# Reading a minibinder interface, one side chain at a time

Let's begin with an isoleucine. It sits in a loop on our target, a flavodoxin-like domain-containing protein from Spirochaetota, and offers a greasy foothold in a site that also holds glutamates and arginines. Facing it is a helical minibinder of 94 residues.

Here is the target: MRIGISALGHTKLSHLAETVRKSFAELGNDAVVVMDSPYSLGAYDFLIFMTEPKGLFGGLLTSVPQQLAKQEGLIGKRCLAMVRKSGLRSGHTLRKFMEALEHEGLVVVQAELFPDVKAAVRIALTAPLRRG

And here is the starting binder: SNMTDAEARALIRAAQRAYRQATGDVPAALAALERIVRSIGDPELRGRGQRRVRAFKRKGHRLSVPQQIEAIRNFFQFLISQGQRVLRESAARR

This is the structural model for those sequences.
């Protein structure tokens, strides 16, 4: 199983994405951080998406749907959606993120807020990577 | 959840049957998915299912036939998991 990890929006979450990758690698999982590559996400068996709220009121960064729209092969791909818990309405950001992912035909098997790096790693490592 | 246990069981059974029947006939598999999604009483879950159908209709043709079937099967598995979640939550309340 190849796991693709993508921090959508900007490079602000790149350290977190790499930490998640390293944690998968330590467990023997084949994981790759996919940065600024519009053609590669469809090649992975499972996708992990992470983003953060646009601002205090929980908007979705406009670059998120833009980055997703450039991808090929997302239809029916299983994924985990994670949003950094910040501001007043990060739950709203998570709902908008799920809608953006589902607009591209992704199957969001789990959607979570994470308050810190430790939580993000734990959520990622416990995600239902395999079909039941 | 706005879904009863009976409705959840019906959804699981319909999606499981459709999953098994989705083998190579994309139009038939997609039609089965559309019928199941339309029958969902919970408007939130129905909307999530409808989004997946619309996405498939927009871009699904860019995939190979085996990839299209796999995608539709993944949509059925999503529906099965949602029905199972309803049943687990209902059991926890008893």
């Amino acid at each position: 199983m190849r796991i693709g990890i993508s921090a959508l929006g900007h490079t602000k979450l790149s350290h977190l994405a790499e930490t998640v990758r390293k944690s998968f690698a330590e467990l023997g999982n084949d994981a790759v951080v996919v940065m600024d590559s519009p053609y590669s996400l469809g090649a992975y068996d499972f996708l992990i998406f992470m983003t953060e709220p646009k601002g205090l009121f929980g908007g979705l960064l406009t670059s998120v749907p833009q980055q997703l729209a450039k991808q090929e092969g997302l239809i029916g791909k299983r994924c985990l959606a994670m949003v950094r818990k910040s501001g007043l309405r990060s739950g709203h950001t998570l709902r908008k993120f799920m809608e953006a992912l589902e607009h591209e035909g992704l199957v969001v098997v789990q959607a979570e807020l994470f308050p810190d790096v430790k939580a993000a790693v734990r959520i990622a490592l416990t995600a239902p990577l395999r079909r039941g | 959840s706005n879904m009863t246990d009976a409705e959840a069981r019906a959804l699981i059974r319909a999606a499981q049957r459709a999953y098994r029947q989705a083998t190579g006939d994309v139009p038939a598999a997609l039609a089965a998915l559309e019928r199941i999604v339309r029958s969902i009483g919970d408007p939130e879950l129905r909307g999530r299912g409808q989004r997946r159908v619309r996405a498939f209709k927009r871009k699904g043709h860019r995939l190979s036939v085996p990839q299209q079937i796999e995608a539709i099967r993944n949509f059925f598995q999503f529906l099965i998991s949602q029905g199972q979640r309803v049943l687990r939550e209902s059991a926890a309340r008893r």

All the structures and binding effects we discuss are computed, and none has been tested by experiment. Each round makes one or more swaps in the template, our best design so far.

## Round 1: S81D

We start on binder helix 4, where Ser81 has no lasting contact with the target. With aspartate there, the modelled interface improves, and this becomes the template.

Asp81 makes no steady contact either. Elsewhere, the target's Arg131 loses its salt bridge to binder Glu70 and instead rests against binder Tyr19, with a hydrogen bond, so the benefit may be indirect.

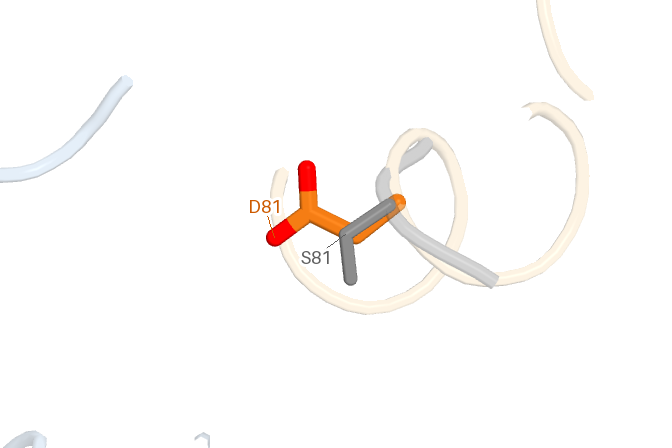
Here is S81D, old side chain gray and new one orange, with no target residue near enough to appear in blue. Dashes in these pictures mark polar contacts in a single prediction; the text counts only contacts that most of the models share.

## Round 2: R51K+E70Y

Binder Arg51, on helix 3, forms a salt bridge with target Glu102, while Glu70, on helix 4, grazes target Arg131. The double swap scores far below the template.

Lys51 only brushes target Glu99 and Glu102, and Tyr70 scarcely reaches target Asp45. Binder Tyr19 and Asn74 also lose their hydrogen bonds to Arg131. We cannot divide the blame between the swaps.

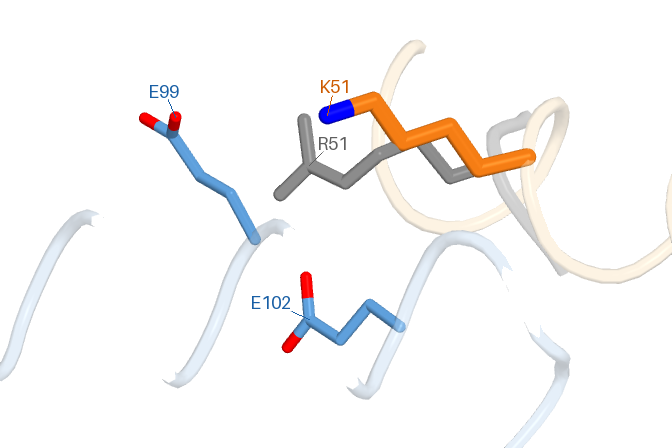
R51K is shown beside target Glu99 and Glu102.

## Round 3: N74Q

Asn74, on binder helix 4, hydrogen-bonds to the target's Gly76 backbone and Arg131, and leans on its Arg78. Lengthening it to glutamine is predicted to impair binding.

Gln74 merely lies against Gly76, and binder Tyr19 and Phe56 lose their target contacts. The extra methylene probably carries the amide past its partners.

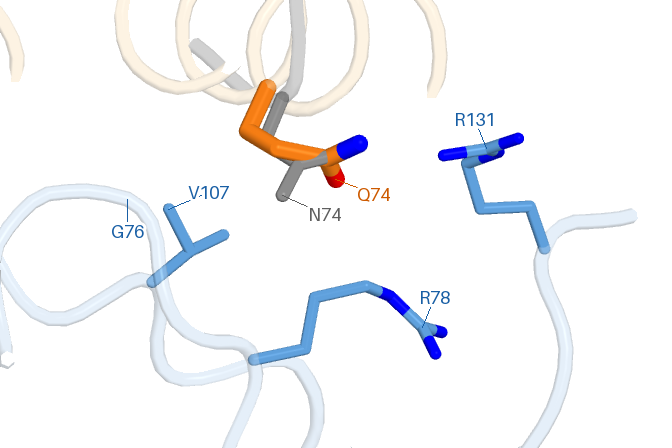
N74Q appears with target Gly76, Arg78, Val107 and Arg131.

## Round 4: F75Y+F76L

Now take two neighbours on binder helix 4. Phe75 sits against target Gly76 and Val107, while Phe76 has no steady partner on the target. Changing both is expected to help, and we carry both forward.

Tyr75 keeps the ring's contacts, reaches target Gly105, and hydrogen-bonds to the backbone of both glycines. Leu76 stays out of the interface. The hydroxyl is a tempting explanation, but this round does not isolate it.

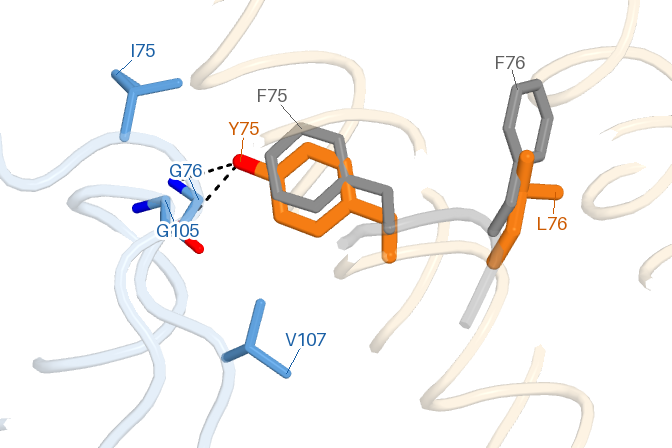
F75Y+F76L is drawn with target Ile75, Gly76, Gly105 and Val107.

## Round 5: R62K

Arg62, on binder helix 3, pairs with target Glu72. Lysine scores about level with the template, which we keep. Lys62 holds no steady contact, suggesting that this salt bridge contributes little.

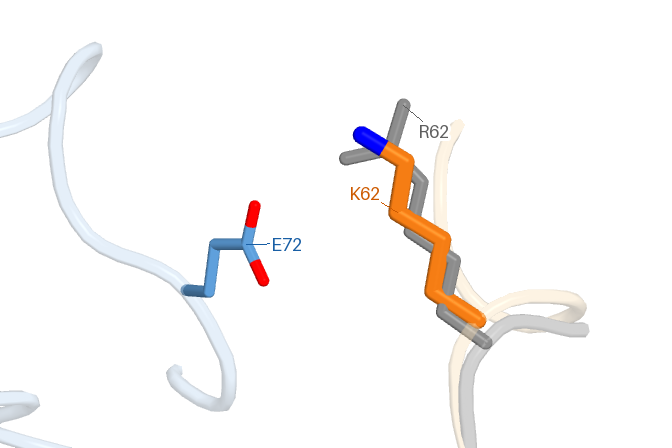
R62K is seen near target Glu72.

## Round 6: K59E

Lys59, also on binder helix 3, lies along target Ile75 and forms a salt bridge with target Glu104. When we reverse its charge, the modelled interface deteriorates sharply.

Glu59 still touches Ile75, but the bridge is gone. Binder Arg52 also lets go of target Glu102 and Val107, and binder Tyr75 loses its hydrogen bond to Gly76. The lost charge pair is a likely cause, perhaps compounded by repulsion.

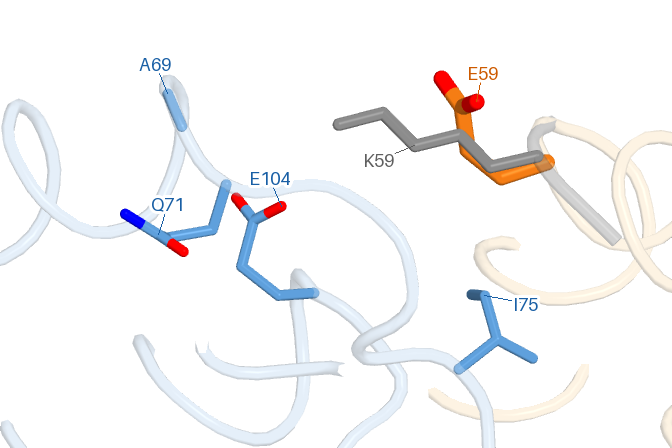
K59E appears among target Ala69, Gln71, Ile75 and Glu104.

## Round 7: K59L

Suppose that same lysine, with its contacts to target Ile75 and Glu104, becomes leucine. This is expected to hurt badly.

The modelled placement is too uncertain for us to read contacts. Leucine cannot form a salt bridge, so the missing positive charge is again a plausible reason.

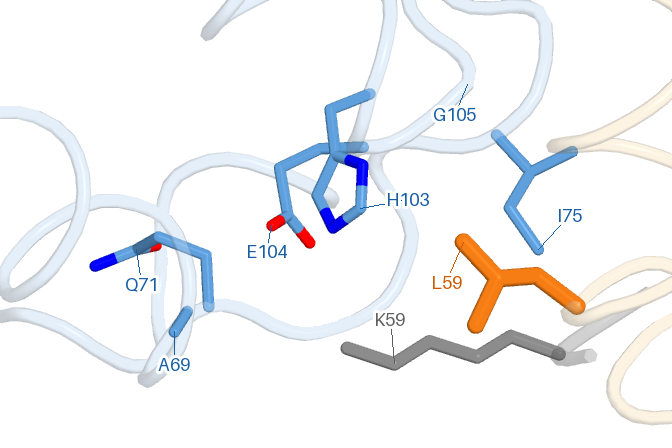
K59L is shown with target Ala69, Gln71, Ile75, His103, Glu104 and Gly105.

## Round 8: K59A+F78W

Here binder Lys59, the partner of target Ile75 and Glu104, becomes alanine, and Phe78, which meets target Val107 from helix 4, becomes tryptophan. The pair scores far below the template.

Ala59 still touches Ile75 and Trp78 still touches Val107, but the Glu104 bridge disappears. Tryptophan may share the blame, although every replacement of Lys59 has that lost bridge in common.

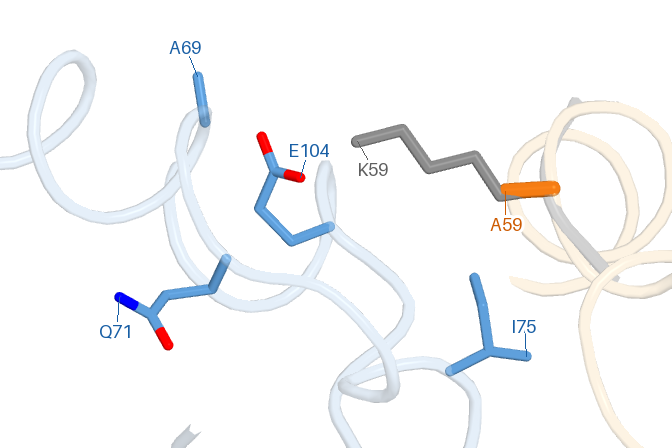
K59A is drawn beside target Ala69, Gln71, Ile75 and Glu104.

## Round 9: A71R

Ala71, on binder helix 4, nestles against target Ile75. Arginine here is predicted to impair binding.

Notice that it gains contacts, including hydrogen bonds to the target backbone at Gly73 and Ile75. But it brings positive charge close to target Lys77, while binder Leu63 loses Ile75 and binder Tyr75 loses Gly76. Repulsion and crowding may outweigh the gains.

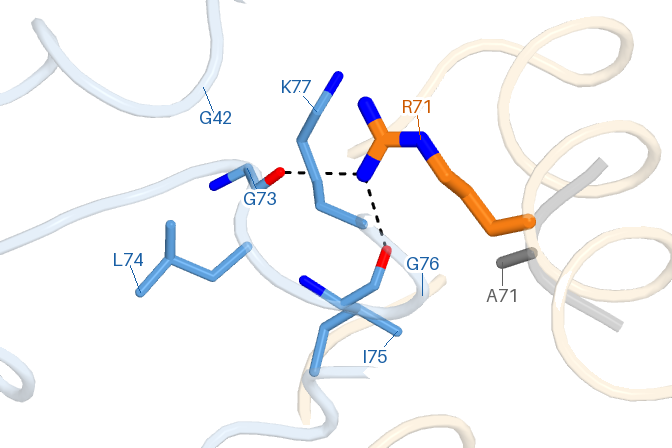
A71R appears with nearby target residues, including Gly73, Ile75, Gly76 and Lys77.

## Round 10: Y75T

Binder Tyr75 covers target Gly76, Gly105 and Val107 and hydrogen-bonds to the glycine backbones. With threonine in its place, the modelled interface deteriorates.

Thr75 only skims Val107. It has a hydroxyl too, but apparently lacks the reach and broad surface of a ring.

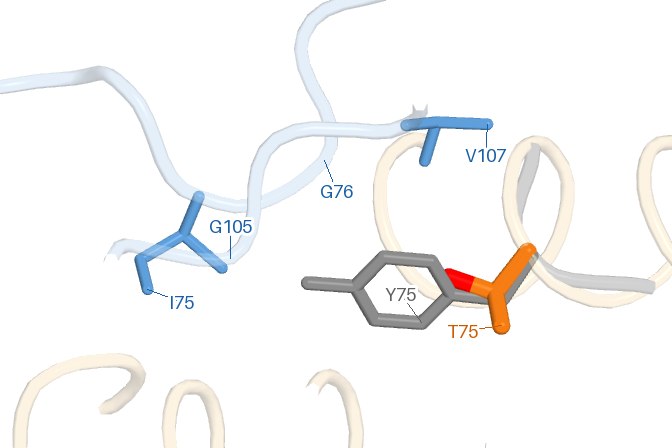
Y75T is seen against target Ile75, Gly76, Gly105 and Val107.

## Round 11: R52F

Arg52, on binder helix 3, forms a salt bridge with target Glu102 and touches target Val107. Phenylalanine scores above the template, so we adopt it.

Phe52 settles over target Gly76 and Gly105, and binder Phe78 now reaches target Val109. Glycines leave their backbone accessible, which may suit a flat ring. Binder Tyr75 gives up its hydrogen bonds to those glycines, so they seem dispensable in this setting.

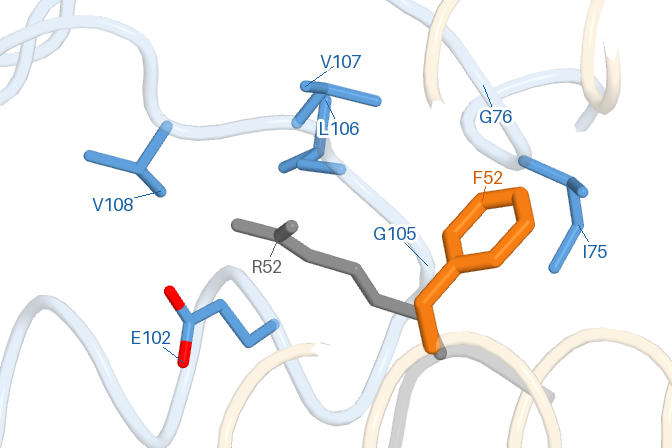
R52F is shown with target residues including Gly76, Glu102, Gly105 and Val107.

## Round 12: R48W+R58N

Both arginines belong to binder helix 3. Arg48 lies against target Glu102, pairs with its charge and hydrogen-bonds to the target's Val108 backbone. Arg58 hydrogen-bonds to the side chain and backbone of target His103. Replacing both is expected to hurt.

Trp48 makes only glancing contact with target Met98 and Glu102, and Asn58 finds no steady partner. Either loss could account for the result.

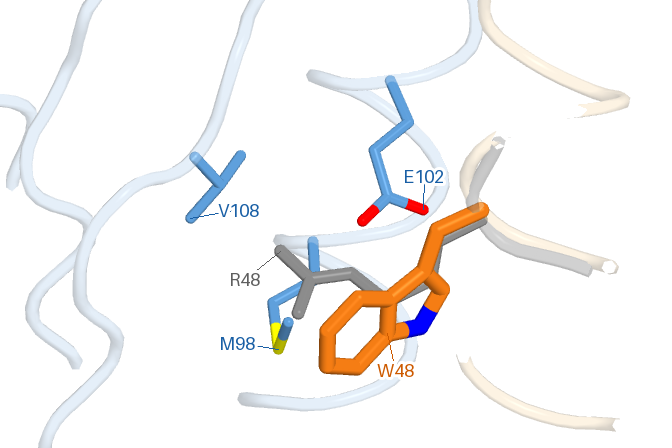
R48W appears beside target Met98, Glu102 and Val108.

## Round 13: R48K

Next, binder Arg48 alone, the partner of target Glu102 and Val108, becomes lysine. Predicted binding is essentially unchanged, and the template stands.

Lys48 keeps the salt bridge without the backbone hydrogen bond, so a positive charge may be enough here.

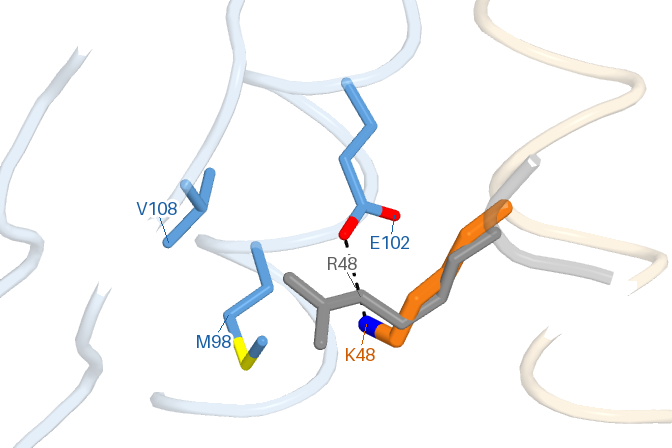
R48K is drawn with target Met98, Glu102 and Val108.

## Round 14: E70T

Binder Glu70 has been paired with target Arg131 again since round 4. Threonine scores about the same and is not kept.

Thr70 has no lasting target contact. Perhaps the other binder residues around Arg131 make this bridge redundant.

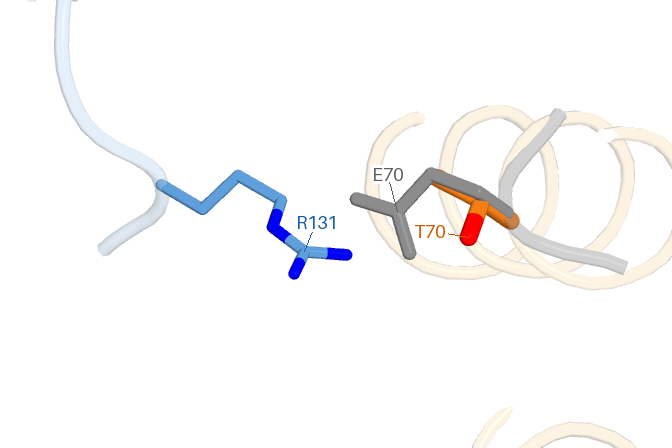
E70T is seen near target Arg131.

## Round 15: Y19L+N74T

Tyr19, on binder helix 1, rests on target Arg131 and hydrogen-bonds to it, while binder Asn74 engages target Gly76, Arg78 and Arg131. Swapping both makes little predicted difference, so the template stays.

Leu19 falls out of contact. Thr74 loses the Gly76 bond but retains Arg78 and Arg131, which glutamine does not. A short polar side chain may be what this position needs.

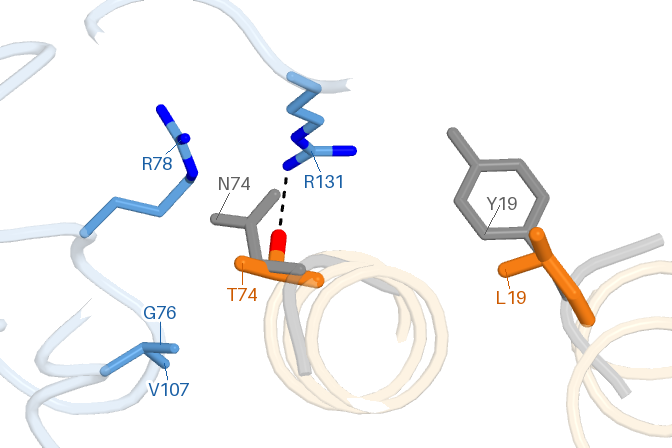
Y19L+N74T is shown with target Gly76, Arg78, Val107 and Arg131.

## Round 16: R51G

Binder Arg51 lies against target Glu102 in a salt bridge. Removing the side chain leaves the design about level with the template, which we retain.

Gly51 hardly reaches Glu102, but binder Arg48 still pairs with it and may suffice. So losing the Arg51 bridge is a doubtful explanation for round 2, though the template has since changed.

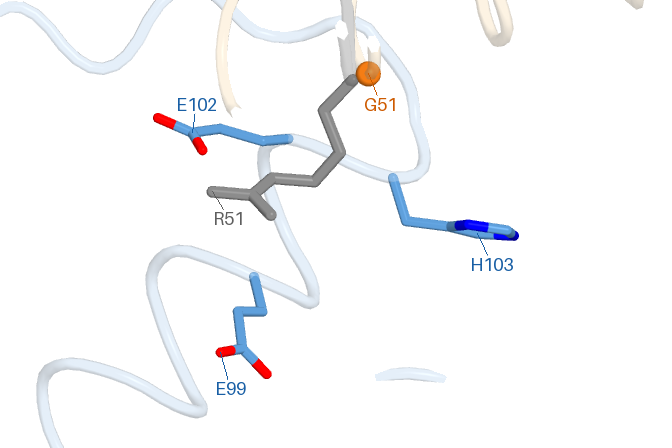
R51G appears with target Glu99, Glu102 and His103.

## Round 17: A71I

We return to binder Ala71, against target Ile75, and try isoleucine. It is expected neither to help nor to hurt, and alanine stays.

Ile71 touches target Ile75 and Gly76, while binder Lys59 and Leu63 lose contact with Ile75. The gains and losses plausibly cancel.

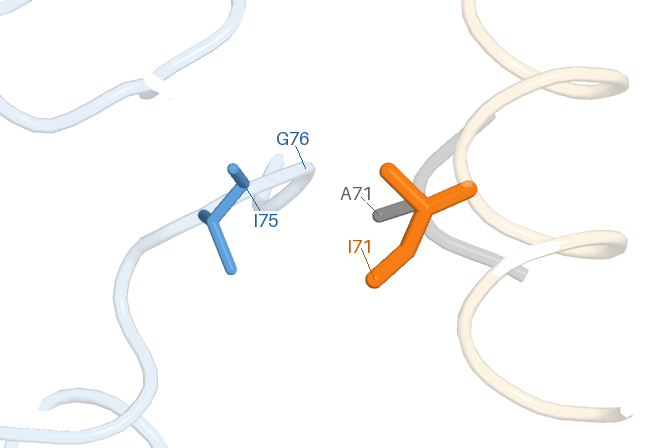
A71I is drawn beside target Ile75 and Gly76.

## The whole complex

The top-ranked design is the template from round 11, carrying R52F+F75Y+F76L+S81D. It scores far above the start, and its interface is predicted with confidence.

Its sequence is: SNMTDAEARALIRAAQRAYRQATGDVPAALAALERIVRSIGDPELRGRGQRFVRAFKRKGHRLSVPQQIEAIRNYLQFLIDQGQRVLRESAARR

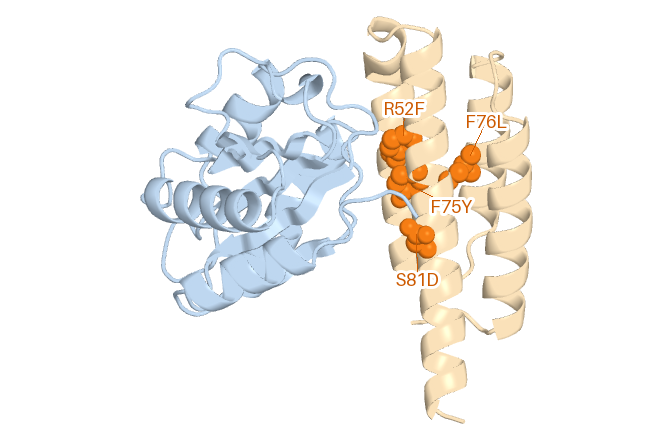
The complex shows the target in pale blue and the binder in pale orange, with orange spheres for the side chains that differ from the start.

## What this target wants

The predictions favor nonpolar cover for the target's loops. Binder Phe56, Leu63 and Ala71 gather around target Ile75, and aromatic rings at binder positions 52, 75 and 78 lie over target Gly76, Gly105, Val107 and Val109.

They also favor selected polar partners, most clearly binder Lys59 opposite target Glu104. Arginine or lysine at binder position 48 serves target Glu102, and a short polar residue at 74 meets target Arg78 and Arg131. Binder Arg58 bonds to target His103, though it is never changed alone. Aspartate is preferred to serine at binder position 81, without a direct contact to explain why.

The models suggest avoiding loss of the positive charge at binder position 59, arginine at 71, glutamine at 74, a small residue in place of the ring at 75, and joint removal of the arginines at 48 and 58. By contrast, the salt bridges from binder positions 51, 62 and 70 can each be given up in a single swap at little predicted cost.